# A nanobody against dihydrofolate reductase, swap by swap

The surface this nanobody covered was mostly a stretch of β-strands, with a helix and some loops along its edges, where greasy side chains lay among charged ones. It belonged to our target, dihydrofolate reductase from an uncultured bacterium. Every structure I'll describe, and every gain, loss or tie, came from computation rather than measurement.

The target sequence: MIAIVVAMDKNRAIGAENKIPWRIKSDLIRLSRLTRGNVVILGRKSFDSMVWYYDKSGKRMPGAQYIVVTRNSAYKPARDNAQVAHSVQGAIALAQSLGSTICVIGGGSIFDATLPYADVIYLTEVQTSIKDEVDAYFPELDPTEWREVSREHHRKNEQDQYDTEEIVLERV

The starting nanobody: QVQLQESGGGLVQAGGSLRLSCAASGNTSSTHVMGWYRQAPGKEREFVAAIRWSGRAYYADSVKGRFTISRDNAKNTVYLQMNSLKPEDTAVYYCASGLGEYWGQGTQVTVSS

In silico complex, binder last:
């Protein structure tokens, strides 16, 4: 089973200025929970950002195995439980050989390429519209291909900039 | 948060059958995907089966054709029908919700030779 895990604004923006354009600790906790013990597919920029974040906190990265998608043949991921794939199809094949649930966590080009293979989307809709230079978007979903099976509103707490809608979609 | 309650474990002879149940209660927002994992003594937990809200099922190769996962969405309950049981199926079986976010306490399944 292949699951996409994504947070986006009301206009499908997922990144600005090469970073996540909000601070929502609750969504980081959700991401950690969803990826814990799973095989994780992501792009190199997203992986390097996670390594930087977890090196600063001293906490272990939650995924059991990471598959970093890059065309750079010389890239060496900064984790022992990380491997390189040079295509999305190669990443999926490698992830399937490793086991159970596959989580795709971005960035934008990885979401674009994996969407045709995804069974489920764990979508966090951040209740804002980013006005700055957006550098990545989540692709538009065909409403005839995807069925909403869960929706939950989450009020922001002291560590969240915005309210969120936690939505789960299944492929029809 | 979601609470998961397993039942139906026990002792059975090789070649026999058992049916596990998992009832979900509390915040059921994570029950769109449900699954079963198992852990034998001295081994890591392993995937057994998963089921989506729509009823589409996924199986580990070791149980394909012998085990059937199903769900009753009205009851928020997931079942694992285990047929043609083998001694190597002996384990604690755990119900899980979402992508493995939440776990039940487990139920012991023992298959005697």
């Amino acid at each position: 089973m292949i699951a996409i895990v994504v947070a986006m604004d009301k206009n499908r923006a997922i990144g600005a200025e090469n970073k996540i354009p909000w601070r929502i600790k609750s969504d980081l906790i959700r991401l950690s929970r969803l990826t814990r013990g799973n095989v994780v597919i992501l792009g190199r920029k997203s992986f390097d950002s996670m390594v930087w974040y977890y090196d600063k906190s001293g906490k272990r990265m939650p995924g059991a195995q990471y598959i970093v998608v890059t065309r750079n043949s010389a890239y060496k991921p900064a984790r022992d439980n990380a491997q390189v794939a040079h295509s999305v199809q190669g990443a999926i094949a490698l992830a399937q050989s490793l086991g159970s649930t596959i989580c795709v966590i971005g960035g934008g080009s990885i979401f674009d390429a994996t969407l045709p293979y995804a069974d489920v989307i764990y979508l966090t809709e951040v209740q804002t519209s980013i006005k700055d230079e957006v550098d990545a978007y989540f692709p538009e979903l065909d409403p005839t291909e995807w069925r909403e099976v869960s929706r939950e509103h989450h009020r922001k707490n002291e560590q969240d900039q915005y309210d969120t809608e936690e939505i789960v979609l299944e492929r029809v | 948060q979601v609470q998961l309650q397993e039942s139906g474990g026990g002792l059975v002879q090789a070649g026999g059958s058992l049916r596990l149940s998992c009832a979900a209660s509390g915040n059921t927002s994570s029950t769109h995907v449900m699954g079963w994992y198992r852990q034998a003594p001295g081994k890591e937990r392993e995937f057994v089966a998963a089921i989506r809200w729509s009823g589409r099922a996924y199986y580990a190769d070791s149980v394909k054709g012998r085990f059937t996962i199903s769900r009753d969405n009205a009851k928020n309950t997931v079942y694992l029908q285990m047929n043609s049981l083998k001694p190597e199926d002996t384990a604690v079986y755990y119900c899980a919700s979402g992508l493995g976010e939440y776990w039940g306490q487990g139920t012991q399944v023992t298959v005697s030779s």

I'll number residues sequentially along each chain, without an antibody numbering scheme. At the start, the binder's CDR1 reached the target's Tyr122, Val149 and Glu152, CDR2 gathered around Glu170, and CDR3 lay near Leu34. A script chose the swaps, and each mutant was built on the best design so far, the current lead.

## Serine 54 to leucine

We began in CDR2, where the binder's Ser54 hydrogen-bonded to the target's Glu170 through both side chain and backbone. The predicted verdict on leucine was a large improvement over the starting design, and this mutant became the current lead.

Leu54 kept the backbone bond and settled against the target's Arg147, Val149 and Glu170. Charged residues have greasy stems, and covering those along with the valine probably outweighed the lost hydroxyl.

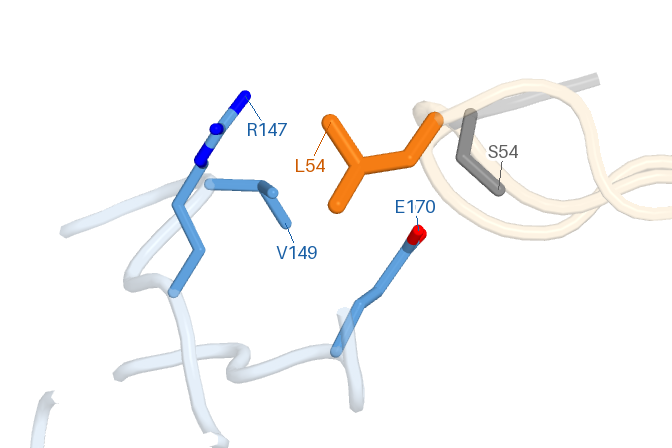
Serine 54 to leucine, with the old side chain in gray, the new one in orange, and the target's Arg147, Val149 and Glu170 in blue. Here and below, any dashes link polar atoms that lie close in one sampled model; the text counts only contacts that most of the models share.

## Leucine 54 to tyrosine

The next swap replaced that same leucine, nestled against the target's Arg147, Val149 and Glu170. When you put tyrosine there, predicted affinity fell sharply, so leucine stayed.

The ring still reached Arg147 and Val149 but lost Glu170, backbone bond included, and the binder's Leu99 came away from the target's Leu34. A long, rigid side chain may have fitted this spot poorly.

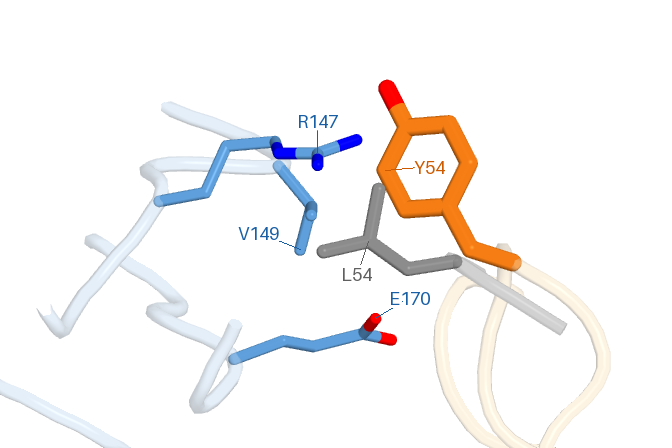
Leucine 54 to tyrosine, beside the target's Arg147, Val149 and Glu170.

## Histidine 32 to lysine

Over in CDR1, the current lead's His32 rested on the target's Val149 and Ser150. With lysine in its place, modelled affinity increased, and the swap was carried forward.

Lys32 kept those neighbors and also reached Val168, while the binder's Ser29 gained a backbone hydrogen bond to the target's Glu152. No salt bridge appeared, so I suspect the flexible chain simply lay better along the strands.

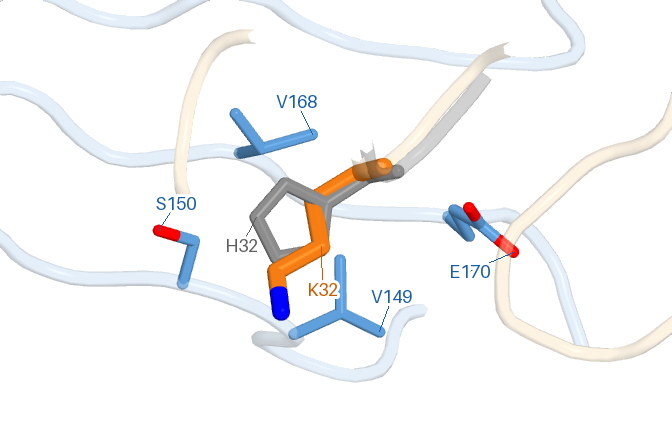
Histidine 32 to lysine, with the target's Val149, Ser150, Val168 and Glu170.

## Glutamate 101 to leucine

In CDR3, the binder's Glu101 leaned on the target's helix at Arg33 and Leu34. Here leucine was the swap in question, and predicted binding worsened. The glutamate stayed.

Leu101 touched both residues and added a backbone hydrogen bond to Arg33, although the binder's Ser29 lost its backbone bond. Removing a negative charge beside an arginine was the likely cost.

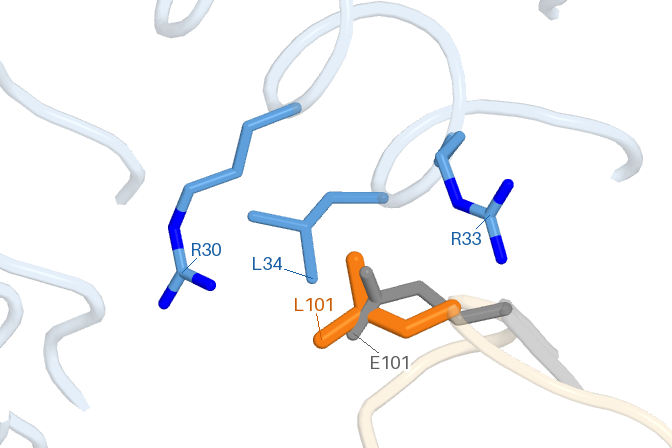
Glutamate 101 to leucine, near the target's Arg30, Arg33 and Leu34.

## Leucine 99 to valine

Nearby, the binder's Leu99 sat among the target's Leu34, Thr101 and Tyr122, with its backbone hydrogen-bonded to Asn38. The computed result for valine was a decline from the current lead, and it was dropped.

Val99 kept everything except Leu34. Being a carbon shorter, it presumably filled this largely hydrophobic hollow less well.

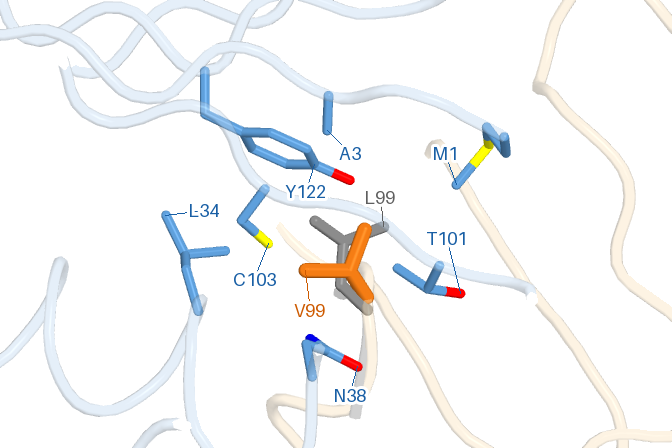
Leucine 99 to valine, among target residues including Leu34, Asn38, Thr101 and Tyr122.

## Tyrosine 58 to asparagine

The binder's Tyr58 lay against the target's Met1 and Asp119 and hydrogen-bonded to the aspartate. When you put asparagine there, predicted affinity held about level, and the current lead stood.

Asn58 only grazed Met1, but its neighbors rearranged. The binder's Arg52 moved its salt bridge from the target's Glu170 to Asp119, and the binder's Arg56 bonded to the backbone of the target's Val172. Those changes may have offset the missing ring.

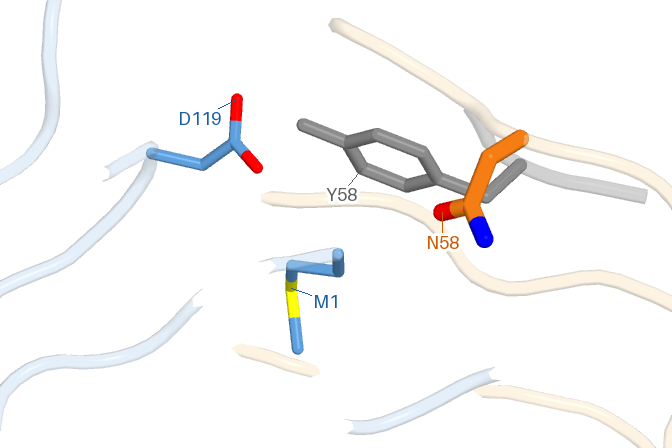
Tyrosine 58 to asparagine, beside the target's Met1 and Asp119.

## Serine 29 to lysine and arginine 52 to serine

This mutant carried two swaps. The binder's Ser29 had hydrogen-bonded to the target's Glu152. Its Arg52 had touched Val120, formed a salt bridge with Glu170 and bonded to the backbone at Asp119 and Arg171. Following both swaps, expected affinity decreased steeply, and neither was kept.

Lys29 made salt bridges with the target's Glu152 and Glu166, while Ser52 managed only a hydrogen bond to Glu170. Exposed salt bridges often earn little, and these may not have repaid the lost bulk at 52, but we couldn't separate the effects.

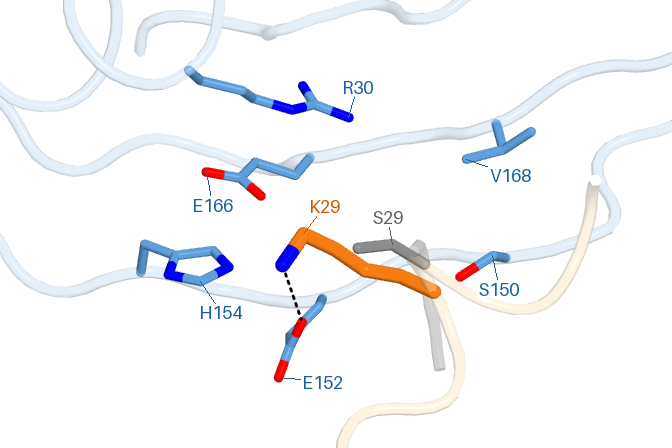
Serine 29 to lysine, with nearby target residues including Glu152 and Glu166.

## Leucine 54 to glutamate

Back to the binder's Leu54, lying across the target's Arg147, Val149 and Glu170. This time the swap was to glutamate, and modelled binding became far worse. The current lead was unchanged.

The nanobody took a different pose, in which Glu54 had no lasting contact with the target. You might have hoped for pairing with Arg147, but a charge against Val149 and beside Glu170 was probably unwelcome.

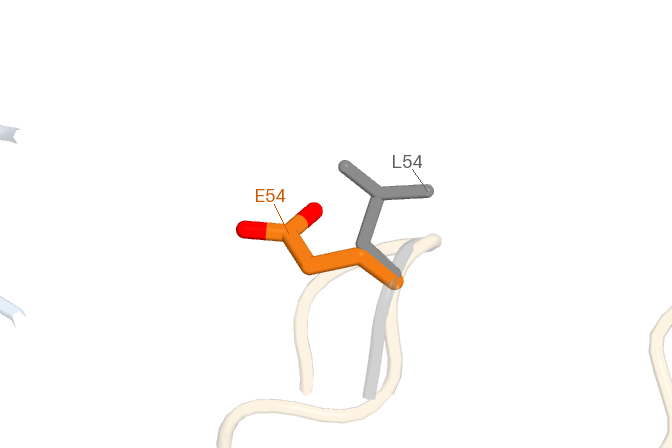
Leucine 54 to glutamate, with the old binder laid onto the new pose and no target residue close enough to draw.

## Leucine 54 to phenylalanine

Phenylalanine offered an uncharged ring for that same patch under the binder's Leu54. The prediction was a large decline from the current lead, so leucine stayed.

Yet Phe54 kept all of leucine's partners and the backbone bond to the target's Glu170. The contacts didn't explain this loss, though together with tyrosine it suggested that rings were the wrong shape here.

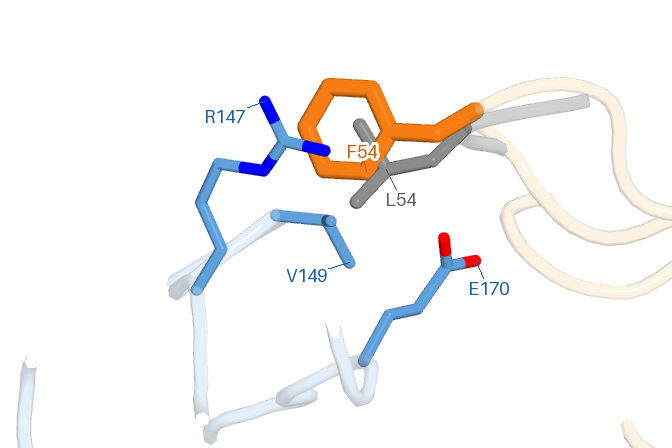
Leucine 54 to phenylalanine, against the target's Arg147, Val149 and Glu170.

## Serine 29 to glycine

The binder's Ser29 held the target's Glu152 through side-chain and backbone hydrogen bonds. When you trimmed it to glycine, predicted affinity stayed about the same, and serine was retained.

Gly29 merely brushed the target's Tyr122, Ser150, Glu152 and Val168. The serine's bonds apparently contributed little, perhaps because water could replace them.

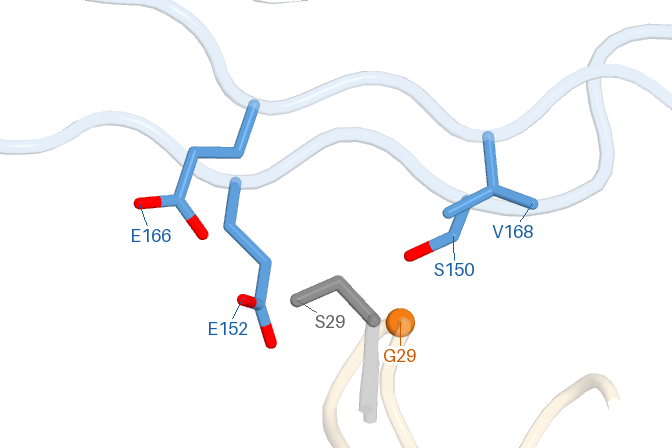
Serine 29 to glycine, near the target's Ser150, Glu152, Glu166 and Val168.

## Valine 33 to aspartate and leucine 99 to valine

The binder's Val33 touched the target's Met1 and Val120, and Leu99 occupied its hollow by Leu34, Thr101 and Tyr122. With both swapped, computed affinity dropped far below the current lead's, and the pair was discarded.

Asp33 hydrogen-bonded to the target's Tyr122 but sat near the like-charged Glu170, which lost its salt bridge to the binder's Arg52. Val99 stayed in the hollow and also touched Cys103. Valine alone had cost less, so the aspartate probably added damage by bringing charge into a greasy spot.

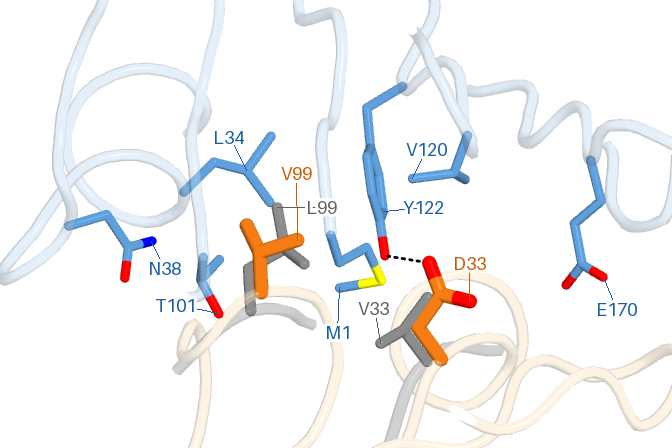
Valine 33 to aspartate and leucine 99 to valine, with target residues including Met1, Leu34, Val120, Tyr122 and Glu170.

## Tyrosine 58 to alanine

We returned to the binder's Tyr58, with its contacts to the target's Met1 and Asp119. For the swap to alanine, predicted binding worsened, and tyrosine stayed.

Ala58 made no consistent contact, and the binder's Arg52 again moved its salt bridge to Asp119. Asparagine had been tolerated, so the missing ring wasn't the whole story. Perhaps it mattered that this mutant had neither the light touch on Met1 nor the extra bond from the binder's Arg56.

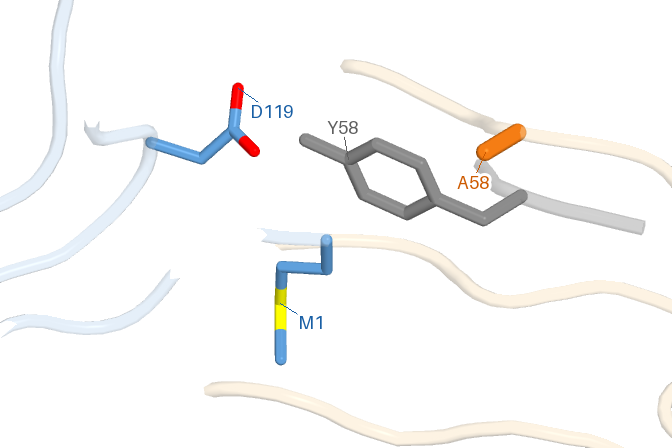
Tyrosine 58 to alanine, beside the target's Met1 and Asp119.

## Tryptophan 53 to glutamate

The binder's Trp53 rested on the target's Val149, with a backbone hydrogen bond to Glu170. The modelled outcome for glutamate was a decline from the current lead, and we kept tryptophan.

Glu53 preserved both contacts, though the binder's framework residue Phe47 left the target's Ser100. An acid likely made a poorer cover for valine, especially so near Glu170.

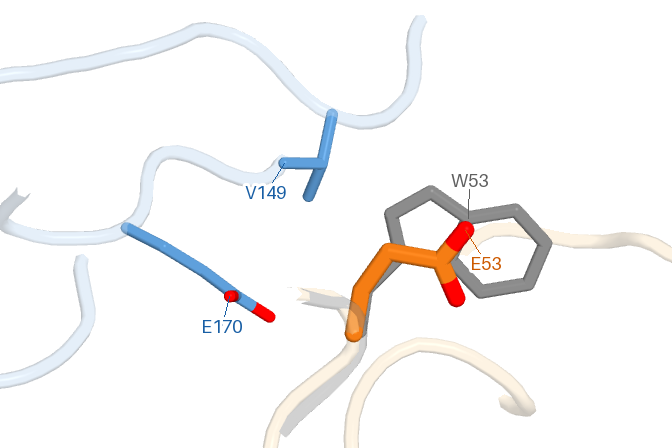
Tryptophan 53 to glutamate, with the target's Val149 and Glu170.

## Leucine 54 to proline

Remember that the binder's Leu54 used both its side chain and its backbone, the latter bonding to the target's Glu170. When you put in proline, predicted affinity fell heavily, and the swap was dropped.

The pose changed, leaving Pro54 without a stable contact. Proline has no backbone NH to donate and restricts the loop's shape, either of which could have disrupted the fit.

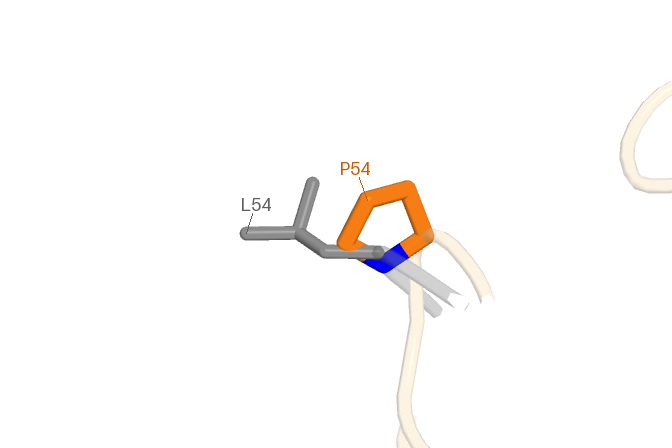
Leucine 54 to proline, with the old binder laid onto the new pose and no target residue near enough to show.

## Arginine 52 to leucine and tyrosine 58 to phenylalanine

The binder's Arg52 had its salt bridge to the target's Glu170 and its bonds to the Asp119 and Arg171 backbone, while Tyr58 touched Met1 and bonded to Asp119. After both swaps, expected affinity increased, and this mutant became the current lead.

Leu52 lay against Asp119 and Glu170, and Phe58 against Met1 and Asp119. The binder's Arg56 now formed a salt bridge with Asp119, despite lying near the target's Arg171. Nonpolar contact and a relocated charge pair may have beaten the old polar network, but neither swap was tested alone.

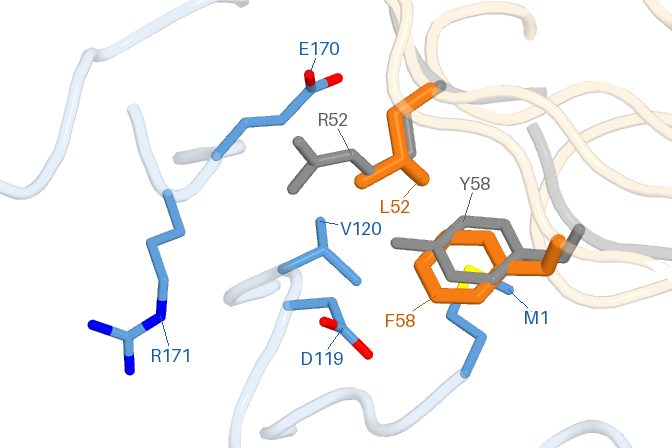
Arginine 52 to leucine and tyrosine 58 to phenylalanine, with the target's Met1, Asp119, Val120, Glu170 and Arg171.

## Serine 29 to asparagine and phenylalanine 58 to asparagine

The binder's Ser29 still bonded to the target's Glu152, and Phe58 lay on Met1 and Asp119. With asparagine at both positions, predicted binding held roughly steady, so the current lead remained.

Asn29 hydrogen-bonded to the target's Ser150, Glu152 and the Glu166 backbone, while Asn58 scarcely reached Met1. Gains and losses may have cancelled, or both may have been small, since each position had tolerated a swap before.

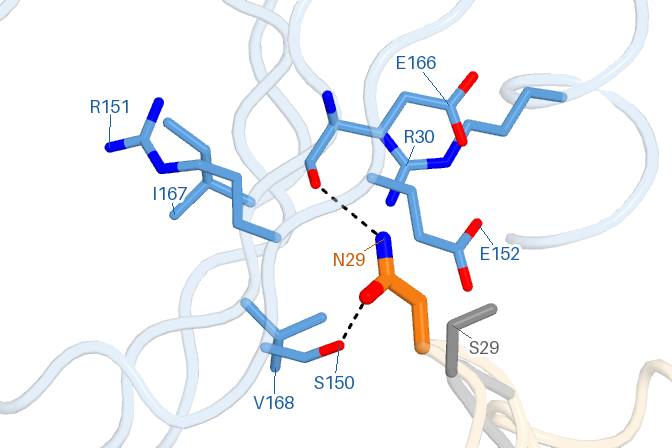
Serine 29 to asparagine, among target residues including Ser150, Glu152, Glu166 and Val168.

## Arginine 56 to tyrosine

The binder's Arg56 paired with the target's Asp119 and sat close to the positive Arg171. The computed verdict on tyrosine was a large decline from the current lead, and arginine stayed.

This mutant couldn't be placed on the target with confidence, so I can't give you new contacts. Possibly, with Arg52 gone, CDR2 depended on this salt bridge.

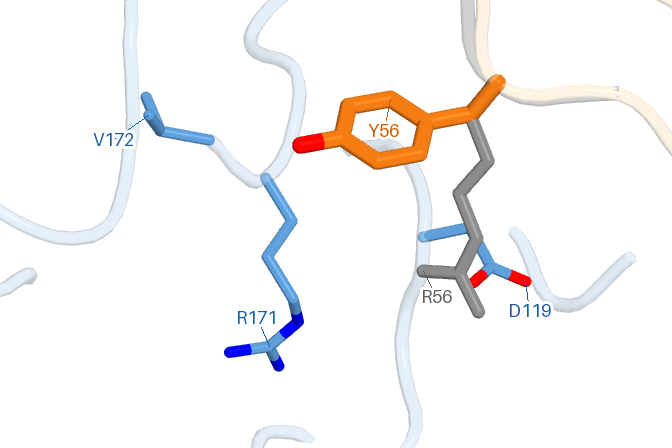
Arginine 56 to tyrosine, with the mutant laid onto the earlier design's pose beside the target's Asp119, Arg171 and Val172.

## Leucine 99 to histidine

In the current lead, Leu99 touched the target's Ala3, Leu34, Thr101 and Tyr122, and its backbone bonded to Asn38. When you put histidine there, predicted affinity fell, and leucine was kept.

His99 gained Met1 and a hydrogen bond to Tyr122 but, like the lone valine swap, lost Leu34. A polar ring probably suited this hollow less well.

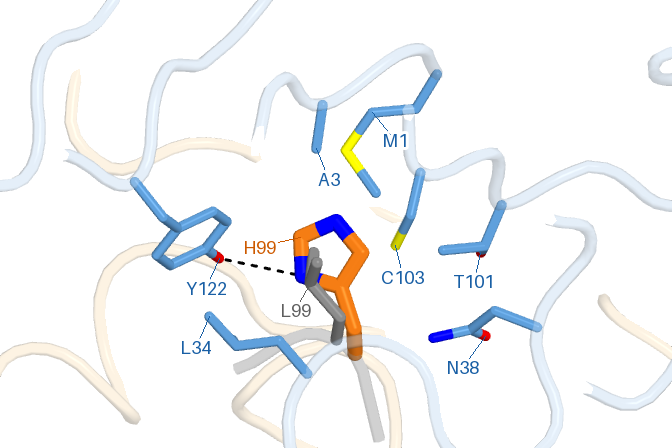
Leucine 99 to histidine, among target residues including Met1, Ala3, Leu34, Thr101 and Tyr122.

## What this target wanted from a binder

The best design carried histidine 32 to lysine, arginine 52 to leucine, serine 54 to leucine and tyrosine 58 to phenylalanine. It was predicted to bind far better than the starting nanobody, with a confidently modelled interface.

Its sequence: QVQLQESGGGLVQAGGSLRLSCAASGNTSSTKVMGWYRQAPGKEREFVAAILWLGRAFYADSVKGRFTISRDNAKNTVYLQMNSLKPEDTAVYYCASGLGEYWGQGTQVTVSS

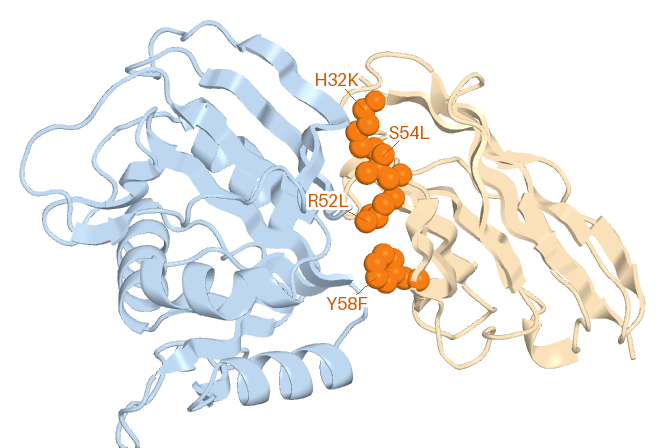
The final complex, with the target in pale blue, the binder in pale orange, and side chains that differ from the start as orange spheres.

So what did the predictions favor? Above all, they favored leucine at binder position 54, covering the target's Arg147, Val149 and Glu170 with its backbone bond intact. They preferred another leucine at 99, in the hollow between the target's Leu34 and Tyr122, and tryptophan at 53 and lysine at 32 around Val149.

They also favored arginine at binder position 56 facing the target's Asp119, and glutamate at 101, which ended in a salt bridge with the target's Arg33. Leucine 52 and phenylalanine 58 earned their place as a pair. Positions 29 and 58 had some freedom, though alanine at 58 fared worse.

The predictions argued against rings or proline at binder position 54, acids at 53, 54 and probably 33, and a shorter or polar residue at 99. On this surface, they generally valued a well-fitting nonpolar side chain above an extra hydrogen bond.